Student: The target is an exosome protein from a Euryarchaeota archaeon, or possibly one domain of it: MADDRFTVRVHVSAVDDVTVLHEALLAWLGEVNVERTSYASHAGPTMLTLSVELRRKADLRRAWSGLDEAALNTLLAEVGERLDDEGGLHFRVDLDRLVAGSVVLAAPGAPRSAKVRCKVAVYPGQTAEERLGAMIAFALQQTR

The starting design is a 64-residue minibinder: MKKKYWDVPLEYEDENGEIKLYAVELQLTDIDIYDVELVTRLAKEKTGLKNVEIDQVLDNGREV

Backbone model:
Amino acid sequence: MADDRFTVRVHVSAVDDVTVLHEALLAWLGEVNVERTSYASHAGPTMLTLSVELRRKADLRRAWSGLDEAALNTLLAEVGERLDDEGGLHFRVDLDRLVAGSVVLAAPGAPRSAKVRCKVAVYPGQTAEERLGAMIAFALQQTR
Amino acid sequence: MKKKYWDVPLEYEDENGEIKLYAVELQLTDIDIYDVELVTRLAKEKTGLKNVEIDQVLDNGREV
Repeated sequence: MADDRFTVRVHVSAVDDVTVLHEALLAWLGEVNVERTSYASHAGPTMLTLSVELRRKADLRRAWSGLDEAALNTLLAEVGERLDDEGGLHFRVDLDRLVAGSVVLAAPGAPRSAKVRCKVAVYPGQTAEERLGAMIAFALQQTR
Repeated sequence: MKKKYWDVPLEYEDENGEIKLYAVELQLTDIDIYDVELVTRLAKEKTGLKNVEIDQVLDNGREV
């Protein structure tokens, strides 16, 4: 069964305010469900993540349209190298900038990032790269 | 450059092939945190996990 998905995940550090991160996600993504999940650590404290999963086309368009123009241009150029084996596009958003109201790509290895994965339905005669590229290009058209 | 403690969220594949979240505390310098291969190796060594993908490297405020 093929369906569209746009997921965002944020790990909450010991020095983060979880409410601030939650509200930053809502400011980017709109009225969406933000799931708070705890997970284990190796001989350490329980860790916390915030996640959002979007499946509706309107929600995916809002998420993509939230990225700044520079991020969209970079992702459009780099779709092929950011695909996983299942055709999902991976990237990271700078978390400090997100809290400040800007959705921009994180620098490699940035300690504060939101992890994003987007997968879209691919039908005969298409590739994941082509479909994702078209989606990003559509978002770029909206920012100009 | 001195090592600090970092919380390292990661994904691993459990015995059923399911992707799970985990974390490990590592001692790394401010340069080491950008070396994905090093961080992955150290995370595998400390946790005993085989199939690890590093998610983030978070300053947790602890001093070495």

Where do they meet?

Tutor: The binder's second strand pairs with target residues A40 to H42, and a binder loop lies by the target's H11, near the basic R9, R92 and K115. Every structure and outcome here is a computed prediction, with no assay behind it.

Student: Binder E11 forms salt bridges with target R9 and K115, and Y34 grazes target G109. Which way does binding move with E11A+Y34L?

Tutor: Sharply downward, in the prediction. A11 only brushes target R9, L34 makes little contact, and binder D55 loses its bridge to target R92. Lost charge pairing is the likely cause, though the substitutions aren't separated.

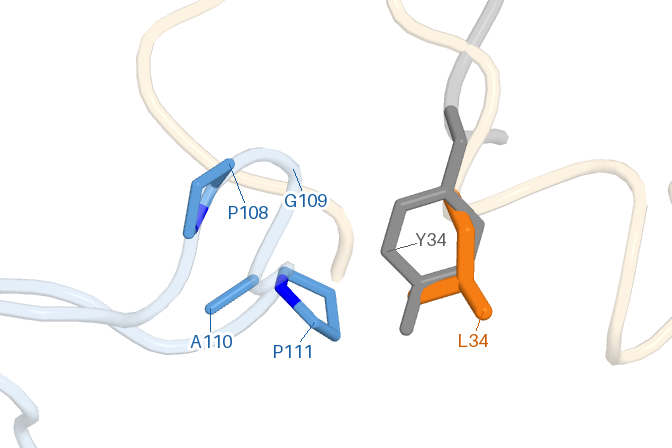
Y34L beside target P108 to P111, with the old side chain gray, the new one orange and the target's residues blue. Dashes in these pictures mark polar contacts in a single prediction; a bond that most other predictions lack is treated as absent in the text.

Student: Binder L21 rests against target R9, H11 and Y39. Does E11P+L21S, which also replaces the bridging glutamate, improve on the starting design?

Tutor: No, predicted binding declines steeply, and the mutant has no reliable placement. Proline removes the charge and may distort the first strand, while serine offers less surface. Either could contribute.

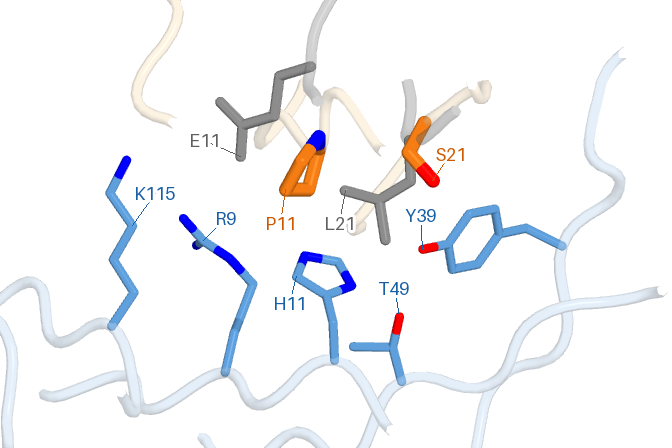
E11P+L21S near target R9, H11, Y39 and K115.

Student: Binder D55 bridges to target R9 and R92, lies against and hydrogen-bonds to H11, and also bonds to R92 through its backbone. Does D55P strengthen or weaken the complex?

Tutor: It greatly weakens the modelled complex, leaving no trustworthy pose. Proline has neither a carboxylate nor a backbone NH, so it presumably cannot sustain that polar network.

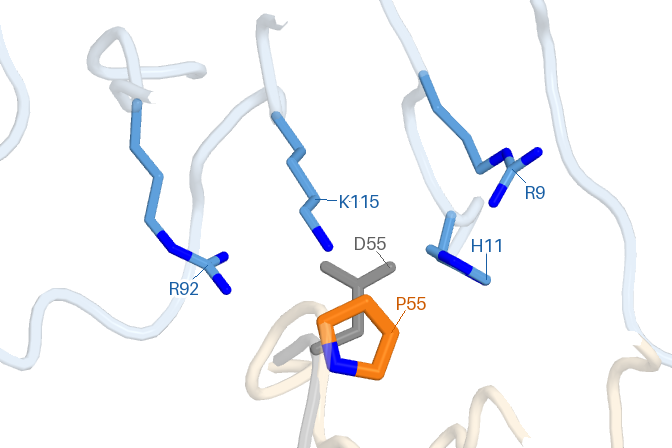
D55P among target R9, H11, R92 and K115.

Student: Binder Q56 touches target H11 and hydrogen-bonds to the backbone of S113. Does binding rise after Q56E?

Tutor: Yes, it is predicted to rise, and this becomes the best design so far. E56 keeps the H11 contact but shows no hydrogen bond in this model. The contacts don't explain the gain, though a negative charge plausibly suits the basic surroundings.

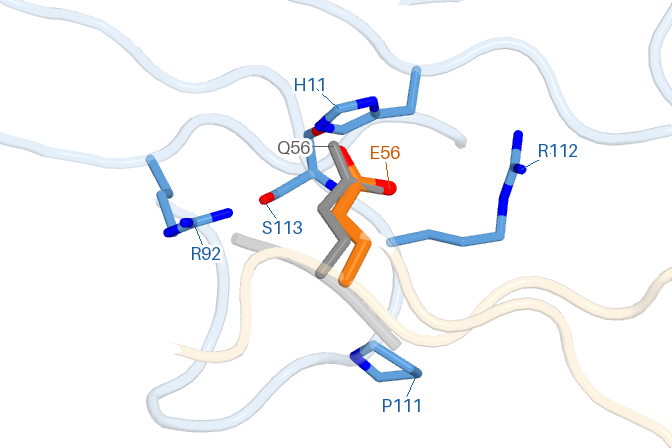
Q56E near target H11, R92 and S113.

Student: Binder E11 and D55 both pair with basic target residues. True or false: E11M+D55Y would cost some binding.

Tutor: True, much of the predicted binding is lost, and the binder's position becomes uncertain. Two neutral side chains cannot replace the salt bridges, and tyrosine may also be too bulky.

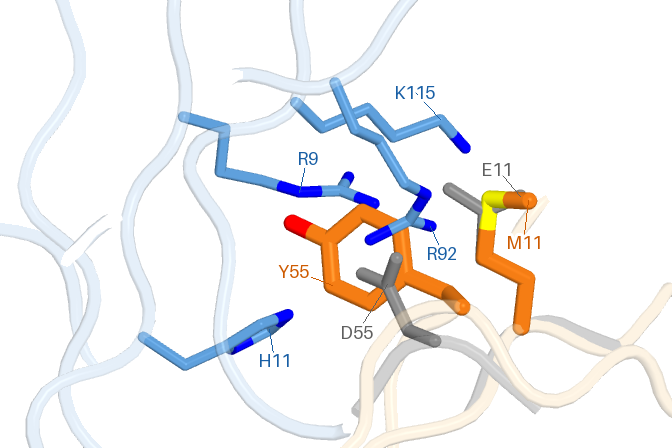
E11M+D55Y laid onto the earlier design's pose, with target R9, H11, R92 and K115.

Student: Binder Y22 lies along target A40, S41 and H42, hydrogen-bonding to H42. A23 pairs its backbone with target A40 and H42 and touches S41 and M47. What direction does Y22F+A23Q take?

Tutor: Computed binding deteriorates badly, with no dependable pose. Phenylalanine lacks the hydroxyl, and glutamine may crowd the paired strands, but this mutant can't apportion the blame.

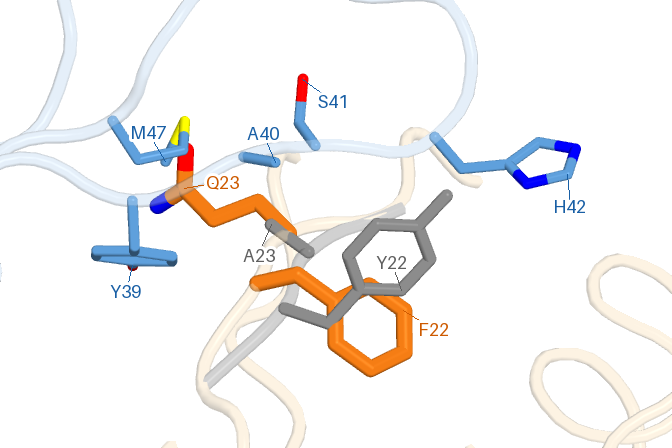
Y22F+A23Q laid onto the earlier design's pose, with target Y39 to H42 and M47.

Student: Does A23H alone, replacing that alanine beside target S41 and M47, beat the best design so far?

Tutor: No, expected binding drops severely, and no convincing complex emerges. With only one substitution, the inference is cleaner: a ring probably doesn't fit where the methyl group sits.

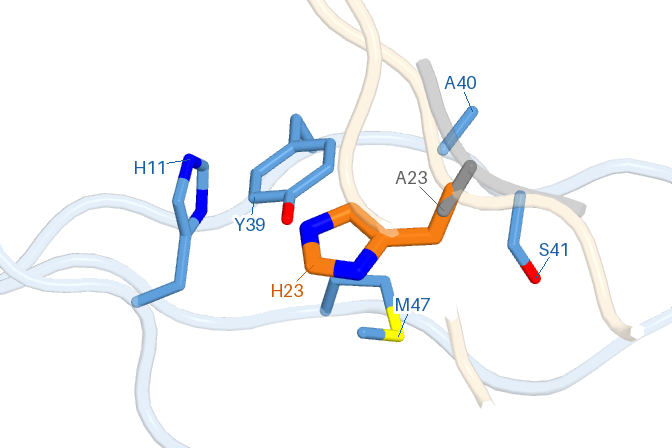
A23H laid onto the earlier design's pose, with target A40, S41 and M47.

Student: Binder E37, in the helix, has no stable target contact, and N60 just skims target A14 and V15. Is the complex stronger or weaker with E37K+N60A?

Tutor: Stronger, by prediction, so both carry forward. K37 still makes no lasting contact, and A60 only skims target A14. Elsewhere, binder D55 gains a bridge to target K115 and D59 meets target V15, while binder Y22 loses its hydrogen bond and I33 and V57 lose contact with target P111. The benefit seems indirect and can't be assigned to either substitution.

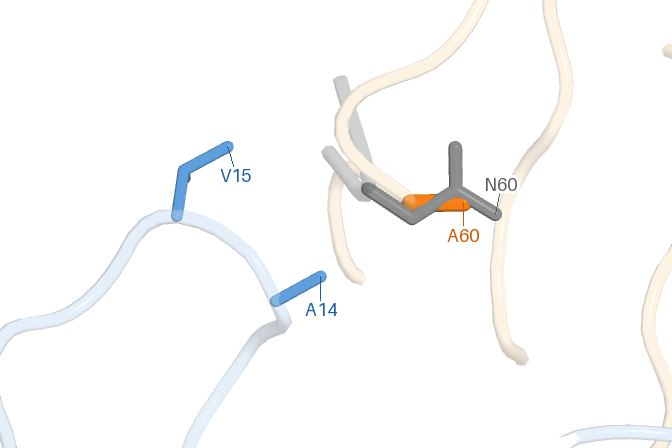
N60A beside target A14 and V15.

Student: Binder D59 now leans on target V15, while T29 has no consistent contact. Does binding go up after T29E+D59P?

Tutor: No, it stays about flat in the prediction, and neither is kept. P59 touches target V15 and R112, and binder E25 gains a backbone bond to target H42. However, binder E11 and D55 lose their bridges to target K115, so gains and losses may cancel.

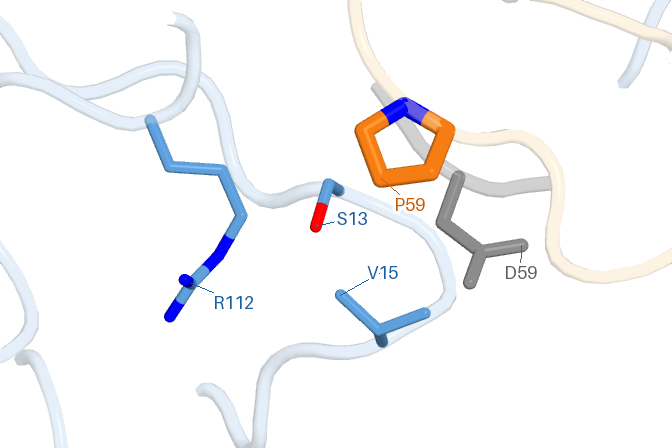
D59P near target S13, V15 and R112.

Student: Binder E25 lightly touches target P45, and Y34 grazes target G109 and P111. True or false: E25D+Y34W gives up binding.

Tutor: True, predicted binding is lost. W34 spreads over target G109, A110 and P111, while D25 only brushes target H42. The added contacts don't explain the decline, and more contact evidently need not mean a better design.

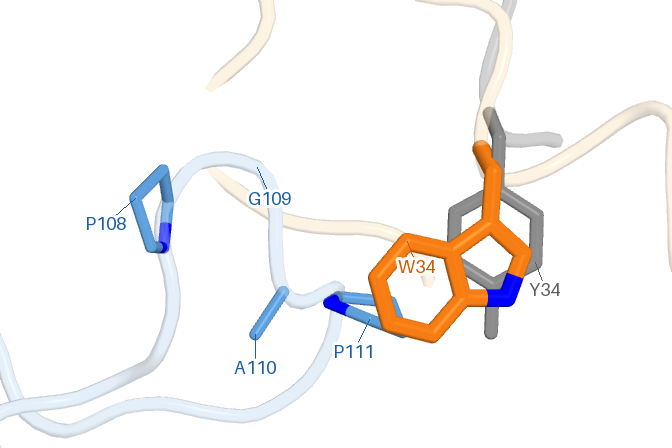
Y34W beside target P108 to P111.

Student: In the best design so far, binder E56 touches target H11, bridges to R92 and hydrogen-bonds to S113. Which way does E56R move binding?

Tutor: Far downward, as computed, and the pose is unreliable. Putting a positive charge beside target R92 probably turns attraction into repulsion.

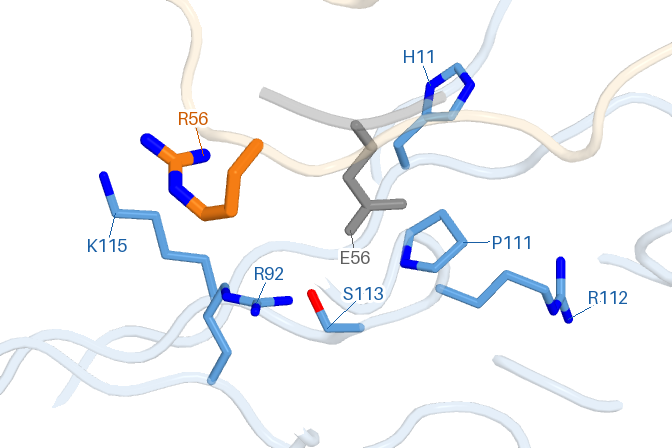
E56R near target H11, R92, S113 and K115.

Student: Binder L58 sits against target H11 and S13. Does E56R+L58M, changing both it and that glutamate, improve on the best design so far?

Tutor: No, modelled binding declines heavily. R56 touches target H11 and R112 and bonds to the backbones of P111 and S113, while M58 adds target V12. These contacts apparently cannot make up for the reversed charge and the missing R92 bridge.

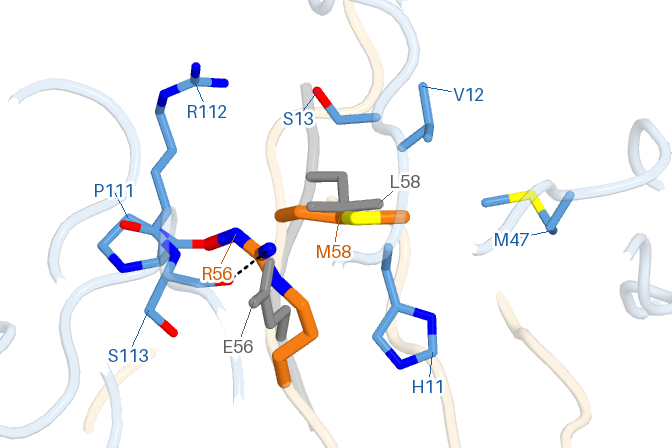
E56R+L58M near target H11 to S13 and P111 to S113.

Student: With binder E25 grazing target P45 and D59 against target V15, does E25R+D59P strengthen or weaken the complex?

Tutor: It strengthens the predicted complex and becomes the best design so far. R25 pairs its backbone with target H42 and lies over A43 and G44. P59 touches target V15 and R112, though the K115 bridges disappear. Since D59P with T29E made little difference, arginine may be the useful part, but it isn't isolated.

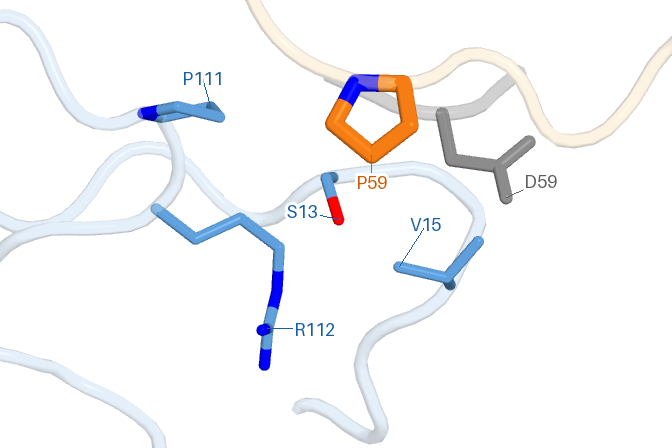
D59P near target S13, V15, P111 and R112.

Student: Binder A23 still pairs with target A40 and H42, and V24 rests on that histidine. Does binding rise after A23Q+V24I?

Tutor: No, the prediction has it falling a long way. Q23 keeps the pairing and adds hydrogen bonds to target S41 and P45. But I24 hardly reaches target H42, binder K46 loses its backbone bond there, and binder D7 leaves target M47. The larger side chains may displace their neighbours.

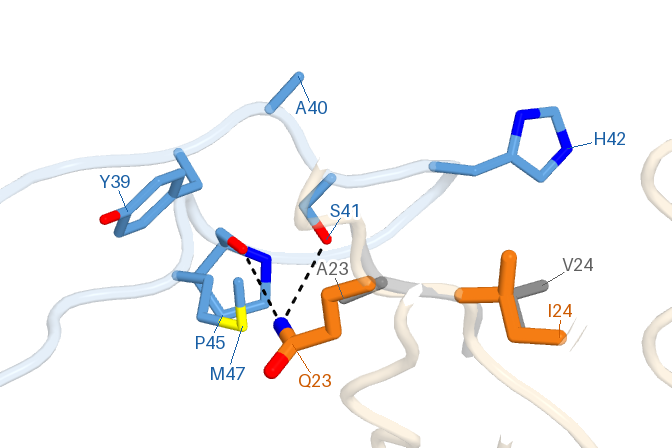
A23Q+V24I near target Y39 to H42, P45 and M47.

Student: Binder L21 contacts target H11 and Y39, and A23 contacts target S41 and M47. True or false: L21K+A23M costs binding.

Tutor: True, the computed binding is lower. K21 keeps only target Y39, and M23 retains the pairing while reaching target P45. Binder E11 loses its bridge to target R9, although E56 gains one. Lysine near that arginine, or bulk at position 23, could be responsible.

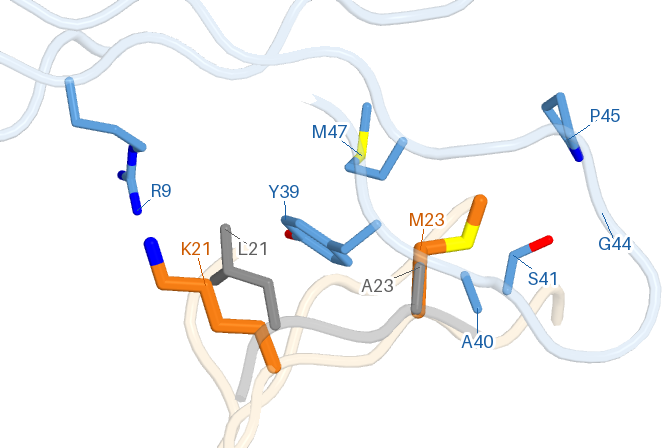
L21K+A23M near target R9, Y39, S41, P45 and M47.

Student: What direction does binding take with L21P alone, replacing the leucine against target H11 and Y39?

Tutor: No clear change is predicted, so leucine stays. P21 keeps target Y39 but not H11, and binder E11 loses its R9 bridge. Leucine's extra contact seems dispensable, and so does that particular bridge in this design.

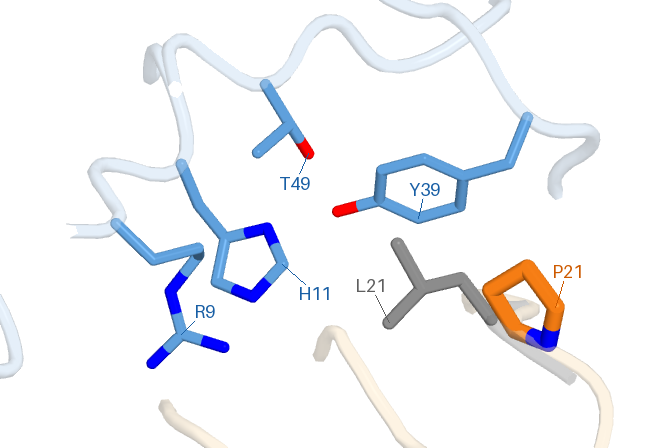
L21P near target R9, H11, Y39 and T49.

Student: Binder K46 touches target H42 and bonds to it through the backbone. Is L21Q+K46S, which again replaces that leucine, an improvement?

Tutor: No, expected binding is on a par, and neither is kept. Q21 still touches target Y39, and S46 keeps the backbone bond while losing the packing against target H42. Neither original side chain appears essential.

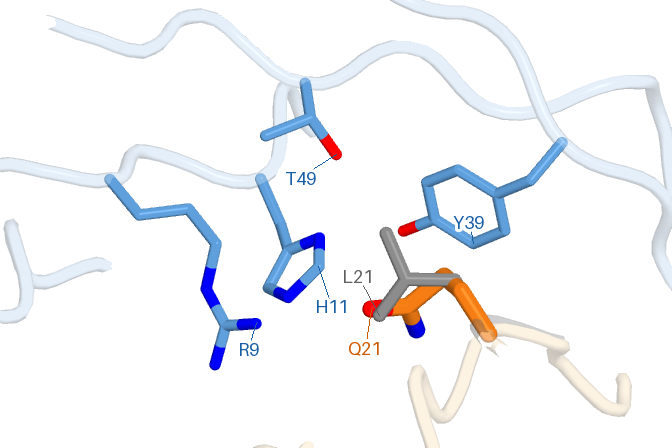
L21Q near target R9, H11, Y39 and T49.

Student: Binder R25 pairs with target H42 and covers A43 and G44, while E56 touches target H11 and bridges to R92. Does R25K+E56R make the complex stronger or weaker?

Tutor: Much weaker, in the prediction. K25 loses the pairing and only grazes target P45, and R56 sits close to the like-charged target R92. Repulsion fits the other E56R mutants, so lysine's share is unclear.

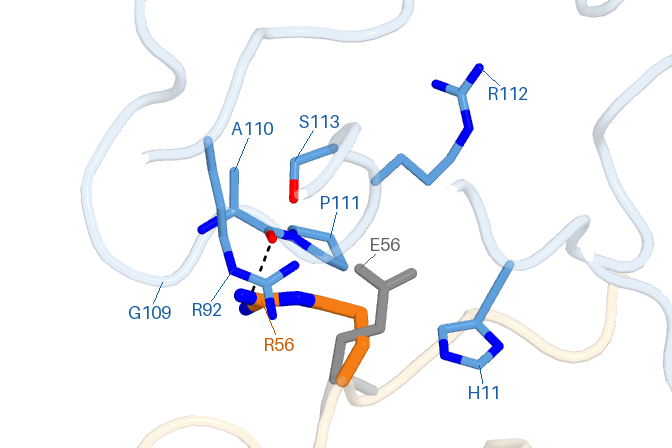
E56R near target H11, R92 and G109 to S113.

Student: Which design is best overall?

Tutor: The one carrying E25R+E37K+Q56E+N60A+D59P. It has a confidently modelled interface and is predicted to bind far better than the start.

Its sequence is: MKKKYWDVPLEYEDENGEIKLYAVRLQLTDIDIYDVKLVTRLAKEKTGLKNVEIDEVLPAGREV

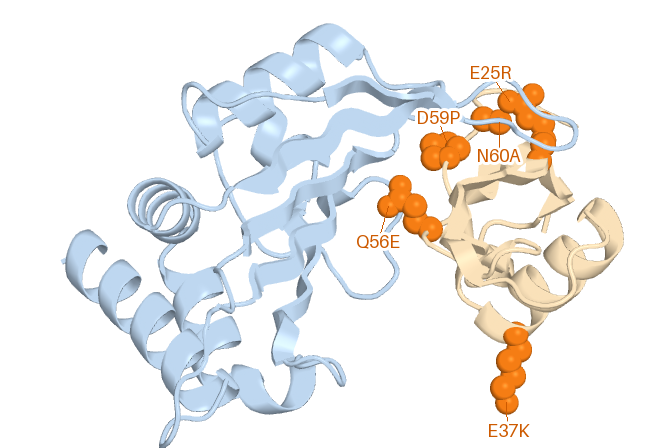
The final complex, with the target pale blue, the binder pale orange and the side chains that differ from the start as orange spheres.

Student: So what does this target want from a binder?

Tutor: The predictions favor acidic side chains at binder positions 55 and 56, facing target R9, H11 and R92. They also favor keeping E11, although it was only replaced alongside other residues and its bridge can be lost without a clear cost.

They favor a second strand paired with target A40 and H42, with a small alanine at binder position 23 and the neighbouring Y22 and V24 against the target. Binder R25 and P59, favored as a pair, extend contact to target A43 and G44 on one side and V15 and R112 on the other. Binder position 21 tolerates proline or glutamine while touching target Y39, and serine can keep the backbone bond at binder position 46.

What they disfavor is arginine at binder position 56, loss of the aspartate at 55, and bulk at 23, even when the new side chain adds contacts.